Scientist: A tryptophan sits on a strand at the binding site of this target, ribosomal protein S18-alanine N-acetyltransferase from an Armatimonadota bacterium.

The target sequence is: MIFTDFIAEPIRVSLDEITIRTMRASDIETVAKLQRESFSKVETWSPQSYVTELANKSAAYLVAVHQERVVGFGGIWTVMDEVHITIIGVSLAYRGNKIGDLLLSELLIASWGMGATRATLEVRETNDAAQKLYRKYGFIHVAIRKAYYSDNGENADILWINDMLDPAWRDLFARNRAALGRE

The starting 72-residue minibinder is: MKKLDEEQFERIAILADLAKDSEPFVGAALRSGELLEIEAETNKDTDPEYAERLLKLAAKAKANAERFLKEQ

Computed backbone of the complex, before any changes:
Amino acid sequence: MIFTDFIAEPIRVSLDEITIRTMRASDIETVAKLQRESFSKVETWSPQSYVTELANKSAAYLVAVHQERVVGFGGIWTVMDEVHITIIGVSLAYRGNKIGDLLLSELLIASWGMGATRATLEVRETNDAAQKLYRKYGFIHVAIRKAYYSDNGENADILWINDMLDPAWRDLFARNRAALGRE
Amino acid sequence: MKKLDEEQFERIAILADLAKDSEPFVGAALRSGELLEIEAETNKDTDPEYAERLLKLAAKAKANAERFLKEQ
Repeated sequence: MIFTDFIAEPIRVSLDEITIRTMRASDIETVAKLQRESFSKVETWSPQSYVTELANKSAAYLVAVHQERVVGFGGIWTVMDEVHITIIGVSLAYRGNKIGDLLLSELLIASWGMGATRATLEVRETNDAAQKLYRKYGFIHVAIRKAYYSDNGENADILWINDMLDPAWRDLFARNRAALGRE
Repeated sequence: MKKLDEEQFERIAILADLAKDSEPFVGAALRSGELLEIEAETNKDTDPEYAERLLKLAAKAKANAERFLKEQ
């Protein structure tokens, strides 16, 4: 019997080849493509919606760039003192290079400039890689939203960081940044 | 915590509208509604007009997000 489940080899890059920067309007087409690739039933924003959101002071949108190519993206909304991580996506070809880790850490830093002291997100119960990443950053499980994901009726786990000013959490974050070669 | 200013009200209203048809904003709209309800409870006796305004926006955000989830 011949197995045919060859997985295309991911592109291997060092994180020092990756630049994180603010999303620009010129990135929108590539980001929309990455969204379709990464999310089974996420509607892509219209180009005008992205333009509006790029001007939104309560939100921040970042891209990960390799050799002038957008290979990842992420977004946050801050309401009051709480940041909500709305999306993180990485090109399928670039997974396994810790780009999602880098994006998450940069989004959390951006949130501090917006006044956030707490963080929240939703994640699929079955997304083991994302669950592991969020727990690495000190997100804790606090609740379930039943049948949250519209494509298959999967529940969402609700994860929180209760206090990003807590010294123990700050030490954890600093160690995670150091492990990525960042400050 | 400082009270929400007009820009923050406008931004949360935009978030509520985005949740009508964009899954990445549904969770943020639901959570924002919860935060607005907590803020309204904190202020209900000292600033009832502000509290009522928060509750109206919370209801909009949650209703839009819940409709999206139900209609999928």

How do they meet?

Colleague: All structures and outcomes here come from computational prediction, and none is measured. That tryptophan, Trp77, touches binder Arg11 and Leu15 in helix 1 and Phe25 in helix 2. Helix 2 also reaches target Glu82, Arg145 and Tyr148. Each variant is compared with the reference, the best design so far.

Scientist: Would ordering L15D/L69Y give me a better binder than the start?

Colleague: No, it is predicted to be worse. Asp15 still touches target Trp77 and adds a hydrogen bond to Asn56, but brings negative charge near Glu53. In helix 3, Tyr69 keeps leucine's contact with target Tyr148 and bonds to its backbone. Charge repulsion may outweigh the new bonds.

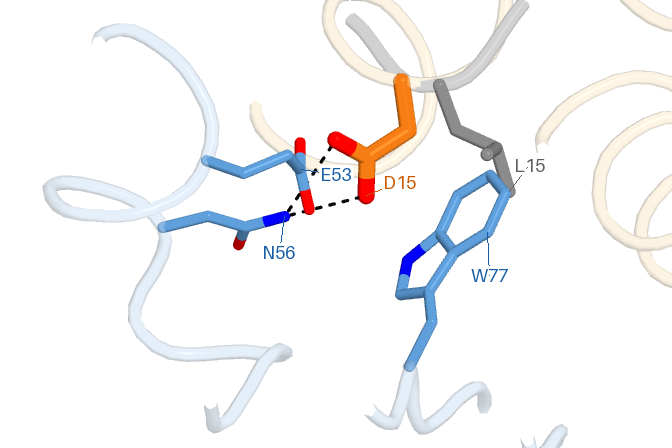
L15D beside target Glu53, Asn56 and Trp77, with the old side chain gray, the new one orange and target residues blue. Each close-up shows one of several predicted models, with close polar atoms joined by dashes; the description keeps to bonds found in a majority of the models.

Scientist: Does L18K/E23Q retain, exceed or fall short of the reference's binding?

Colleague: It exceeds it in the prediction and becomes the reference. Leu18 only rested against target Glu53, whereas Lys18 adds a salt bridge to it and a hydrogen bond to Thr52. In helix 2, Glu23 hardly met the target, but Gln23 hydrogen-bonds with Ser150 and the backbones of Val42 and Tyr148. Binder Ser22 also gains a bond to target Trp45. Either substitution could explain the gain.

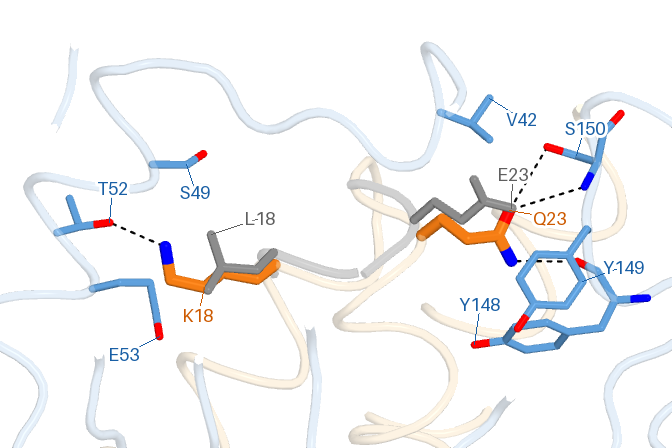
L18K and E23Q with target Val42, Thr52, Glu53, Tyr148 and Ser150.

Scientist: What is the verdict on L4V/E34Y: tighter, looser or the same?

Colleague: Looser, as modelled. Val4, in the opening loop, touches target Met80 as leucine did. Glu34 only grazes target Arg145 in the reference, and Tyr34 finds no lasting partner. Losing an acid near that arginine may matter, but these small contact changes leave the cause unclear.

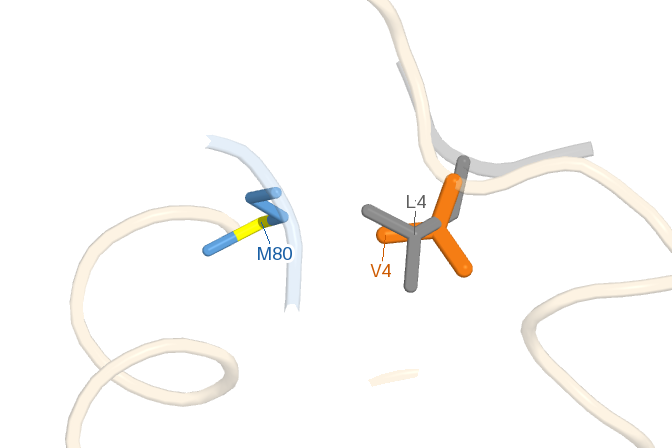
L4V next to target Met80.

Scientist: Would I12L/L30N be an improvement?

Colleague: No, its predicted binding is far worse. Leu12 preserves isoleucine's contact with target Val79. In helix 2, Leu30 lay against target Arg145, which Asn30 scarcely reaches, and binder Leu69 loses Tyr148. A short polar side chain probably covers the arginine's hydrocarbon stem poorly.

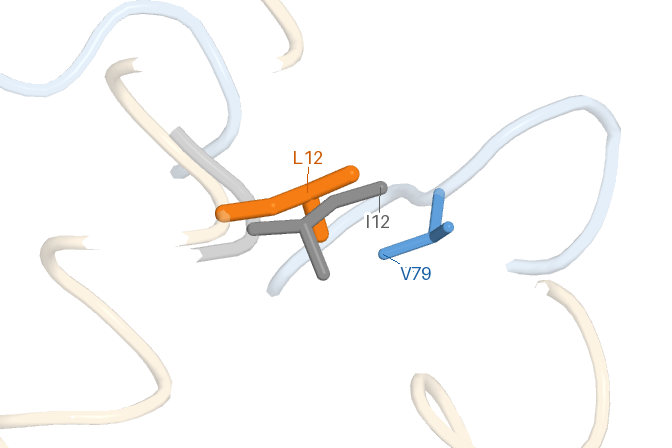
I12L next to target Val79.

Scientist: How does S22T/L30I measure up?

Colleague: It retains about the same predicted binding, so the reference stays. In the loop before helix 2, Thr22 trades serine's hydrogen bond to target Trp45 for packing. Ile30 rests on Arg145 as leucine did, which fits a preference for a hydrophobic residue there.

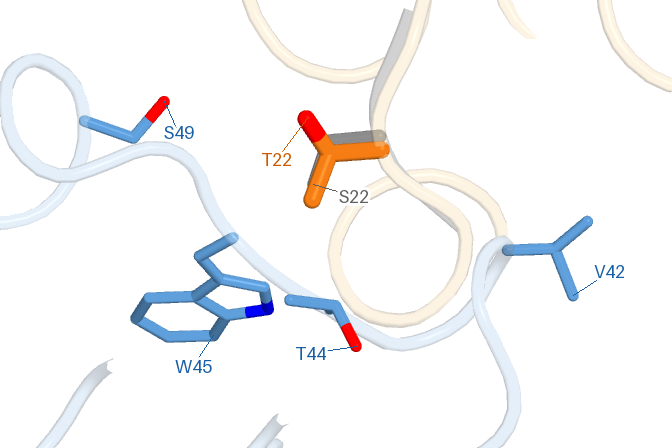
S22T with target Val42, Thr44, Trp45 and Ser49.

Scientist: Is V26A/R31V tighter, looser or unchanged?

Colleague: Much looser, by the prediction. Both shorten helix 2 side chains. Ala26 gives up most of valine's contact with target Tyr148. Arg31 formed a salt bridge with target Glu82 and lay against Trp160, despite the like charge of nearby Arg118. Val31 loses both interactions and touches His84 and Thr120 instead, apparently a poor exchange.

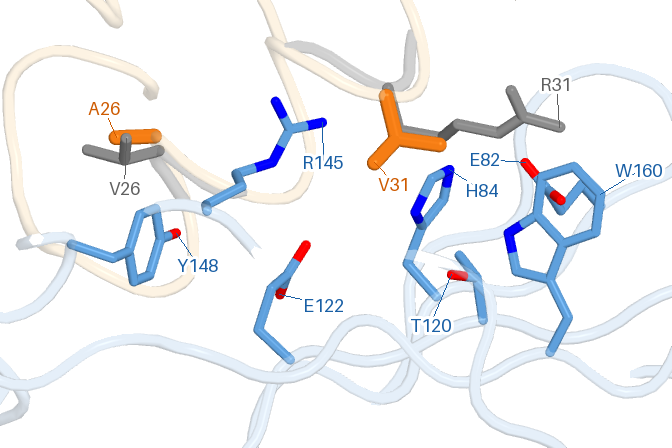
V26A and R31V with target Glu82, His84, Thr120, Tyr148 and Trp160.

Scientist: Should I order A28N/R31G over the reference?

Colleague: No, it is expected to bind far worse. Asn28, in helix 2, touches target His84 just as alanine did. Gly31 has no side chain to offer Glu82 or Trp160, and glycine tends to destabilize helices, so it is the likelier cause.

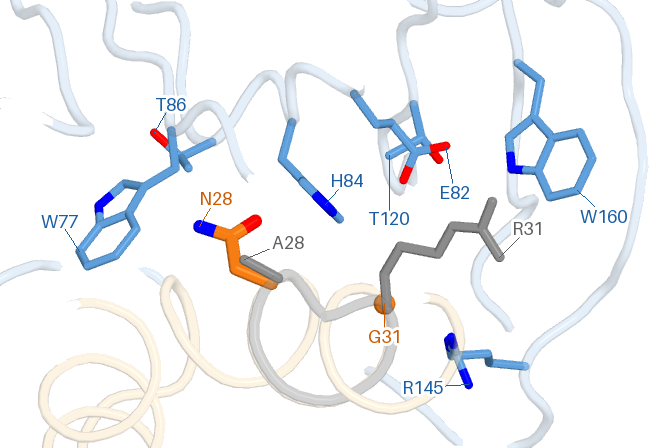
A28N and R31G with target Glu82, His84, Thr86 and Trp160.

Scientist: Does M1Y/G27M match, beat or trail the reference?

Colleague: It trails far behind in the prediction. At the binder's tip, Tyr1 keeps target Met80 but loses Asp81. Met27 keeps glycine's backbone bond to Tyr148 and adds packing against His84, Glu122, Arg145 and Ile158. However, binder Leu30 loses Arg145 and Gln23 loses its bond to Val42, suggesting that the added bulk displaces helix 2.

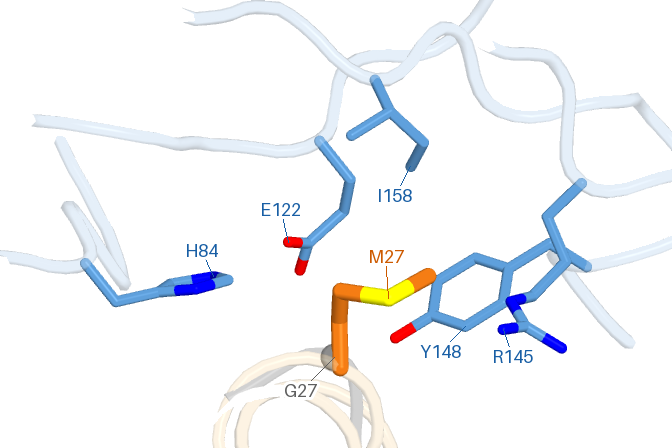
G27M among target His84, Glu122, Arg145, Tyr148 and Ile158.

Scientist: And your verdict on R11K/R31K?

Colleague: Far looser in the model, although both charges are preserved. Arg11 touches target Lys57 and Ser58 in the reference, while Lys11 keeps only Ser58. Lys31 still pairs with Glu82 but leaves Trp160, and binder Gln23 loses its bonds to Ser150. Charge alone seems insufficient, and arginine's broad, flat tip may matter.

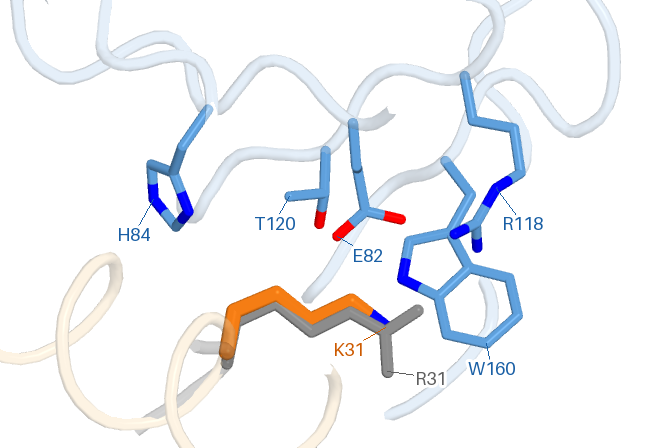
R31K with target Glu82, Arg118, Thr120 and Trp160.

Scientist: Would R31S/L35F give me a better binder?

Colleague: No, a far worse one is predicted. Ser31 hydrogen-bonds to target Glu82, but the salt bridge and the Trp160 contact are gone. One helical turn along, Phe35 touches Met80 rather than Glu82, where leucine sat. Both substitutions thus reduce contact with Glu82, which may explain the drop.

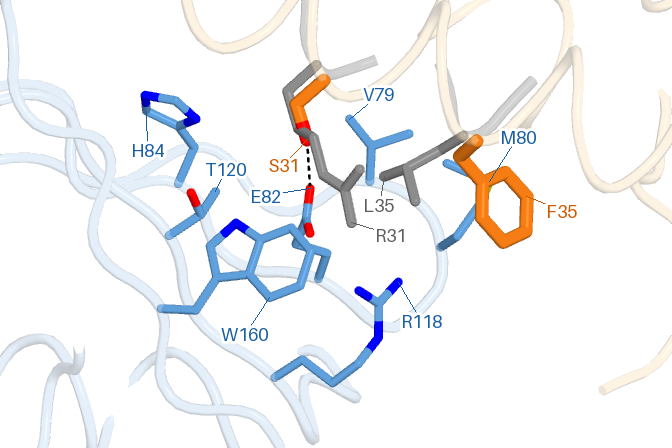
R31S and L35F with target Met80, Glu82 and Trp160.

Scientist: Where does R11E/R31L stand against the reference?

Colleague: It falls far short in computed binding. Glu11 keeps arginine's contacts and adds hydrogen bonds to target Ser58 and the Lys57 backbone. Leu31 touches Glu82 and Thr120, but cannot form a salt bridge and misses Trp160. Position 31 is again the main suspect, though the charge reversal at 11 could contribute.

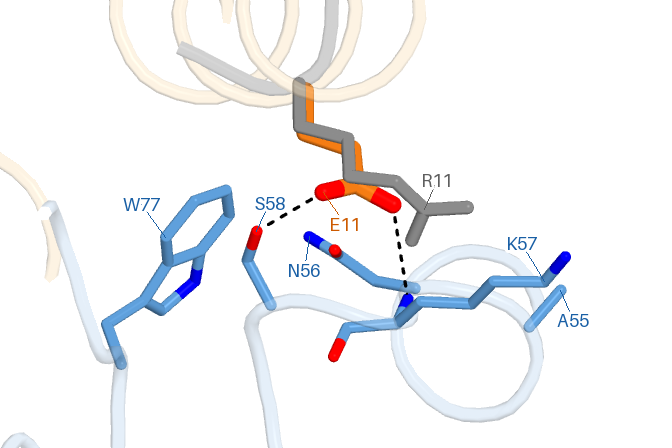
R11E with target Asn56, Lys57, Ser58 and Trp77.

Scientist: Tighter, looser or the same for L15F/S32H?

Colleague: Much looser, as predicted by the model. Phe15 touches target Trp77 as leucine did. In helix 2, His32 keeps serine's contact with Val79 and also meets Trp77. Farther away, binder Ser22 and Gln23 lose their bonds to target Trp45 and Ser150. The added rings may crowd Trp77 and shift the binder.

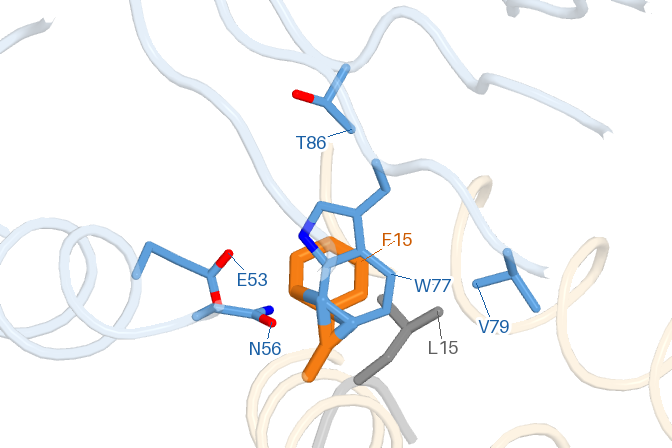
L15F with target Glu53, Trp77 and Val79.

Scientist: Is A28V/R31H worth ordering instead of the reference?

Colleague: No, it is predicted to be worse, though by less than the other variants that replace Arg31. Val28 adds target Trp77 to alanine's His84 contact. His31 touches and hydrogen-bonds to Glu82, but lacks the salt bridge and the Trp160 contact. Either the extra packing or that partial hold on Glu82 may soften the loss.

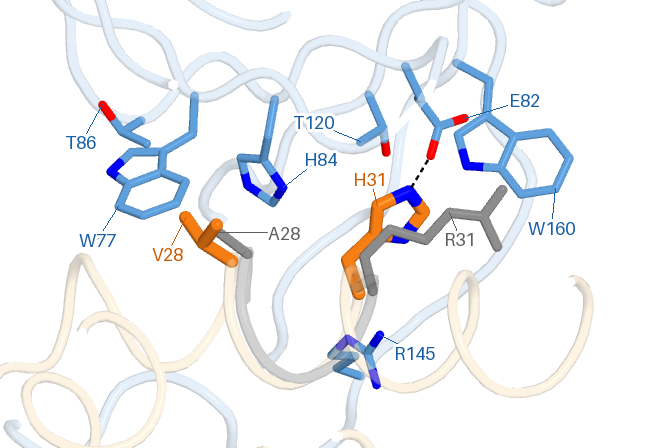
A28V and R31H with target Trp77, Glu82, His84 and Trp160.

Scientist: Does I14A/A28R retain, exceed or fall short of the reference's binding?

Colleague: It exceeds it in the model and takes over as the reference. Position 14, in helix 1, has no persistent target contact before or after. Where Ala28 touched only His84, Arg28 also lies along target Trp45, Trp77 and Thr86 and forms a salt bridge with Glu53. A long side chain with a positive tip suits aromatic walls beside an acid, so Arg28 probably drives the gain, although it is not tested alone.

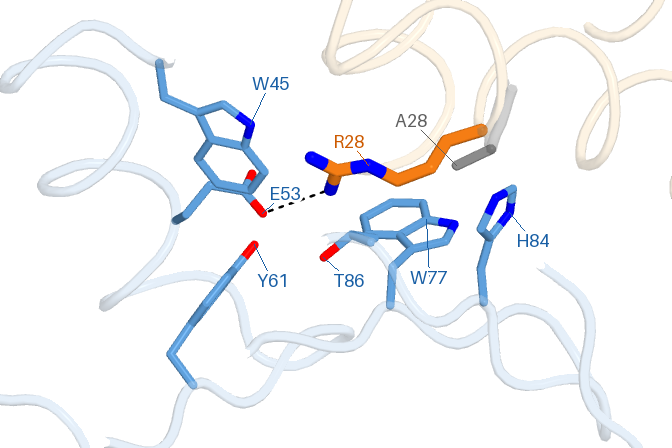
A28R among target Trp45, Glu53, Trp77, His84 and Thr86.

Scientist: What is the verdict on S32T/L35I?

Colleague: Tighter in the prediction, so both are kept. Ser32 only brushes target Trp77 and Val79 in the updated reference, whereas Thr32 hydrogen-bonds to the former and packs against the latter. Ile35 keeps leucine's contacts there, Val79 and Glu82, and adds Met80. Binder Ile12 also gains Trp77. Compact branched side chains seem to fit this surface, but their contributions cannot be separated.

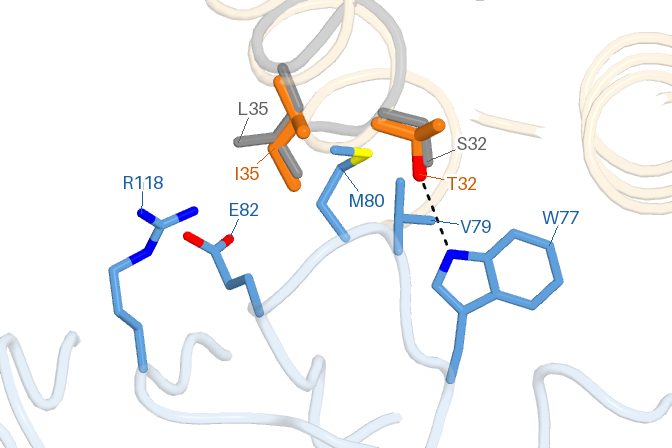
S32T and L35I with target Trp77, Val79, Met80 and Glu82.

Scientist: Which design comes out best overall?

Colleague: That last variant, which carries I14A/L18K/E23Q/A28R/S32T/L35I. It is predicted to bind far better than the start, and its interface is modelled with confidence.

Its sequence is: MKKLDEEQFERIAALADKAKDSQPFVGRALRTGEILEIEAETNKDTDPEYAERLLKLAAKAKANAERFLKEQ

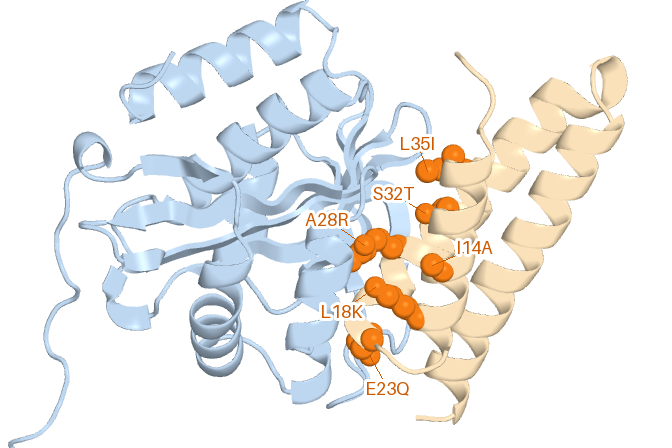
The final complex, with the target pale blue, the binder pale orange and side chains that differ from the start as orange spheres.

Scientist: So what does this target want from a binder?

Colleague: The predictions favor an interface carried mainly by helix 2, with positive side chains facing the target's acids: Arg31 at Glu82 and Trp160, and Arg28 and Lys18 at Glu53. They also favor Gln23 for hydrogen bonds to the loop holding Tyr148 and Ser150, and compact Thr32 and Ile35 over Val79. Leu15, Phe25 and Val26 supply hydrophobic contact with the target's aromatic rings, while leucine or isoleucine at 30 covers Arg145.

They argue against replacing Arg31, even with lysine, and against an acid near Glu53, bulk at Gly27, a short polar residue at 30, or added rings around Trp77. Every variant pairs two substitutions, so these preferences are inferences, best supported at Arg31, where every replacement accompanies weaker predicted binding.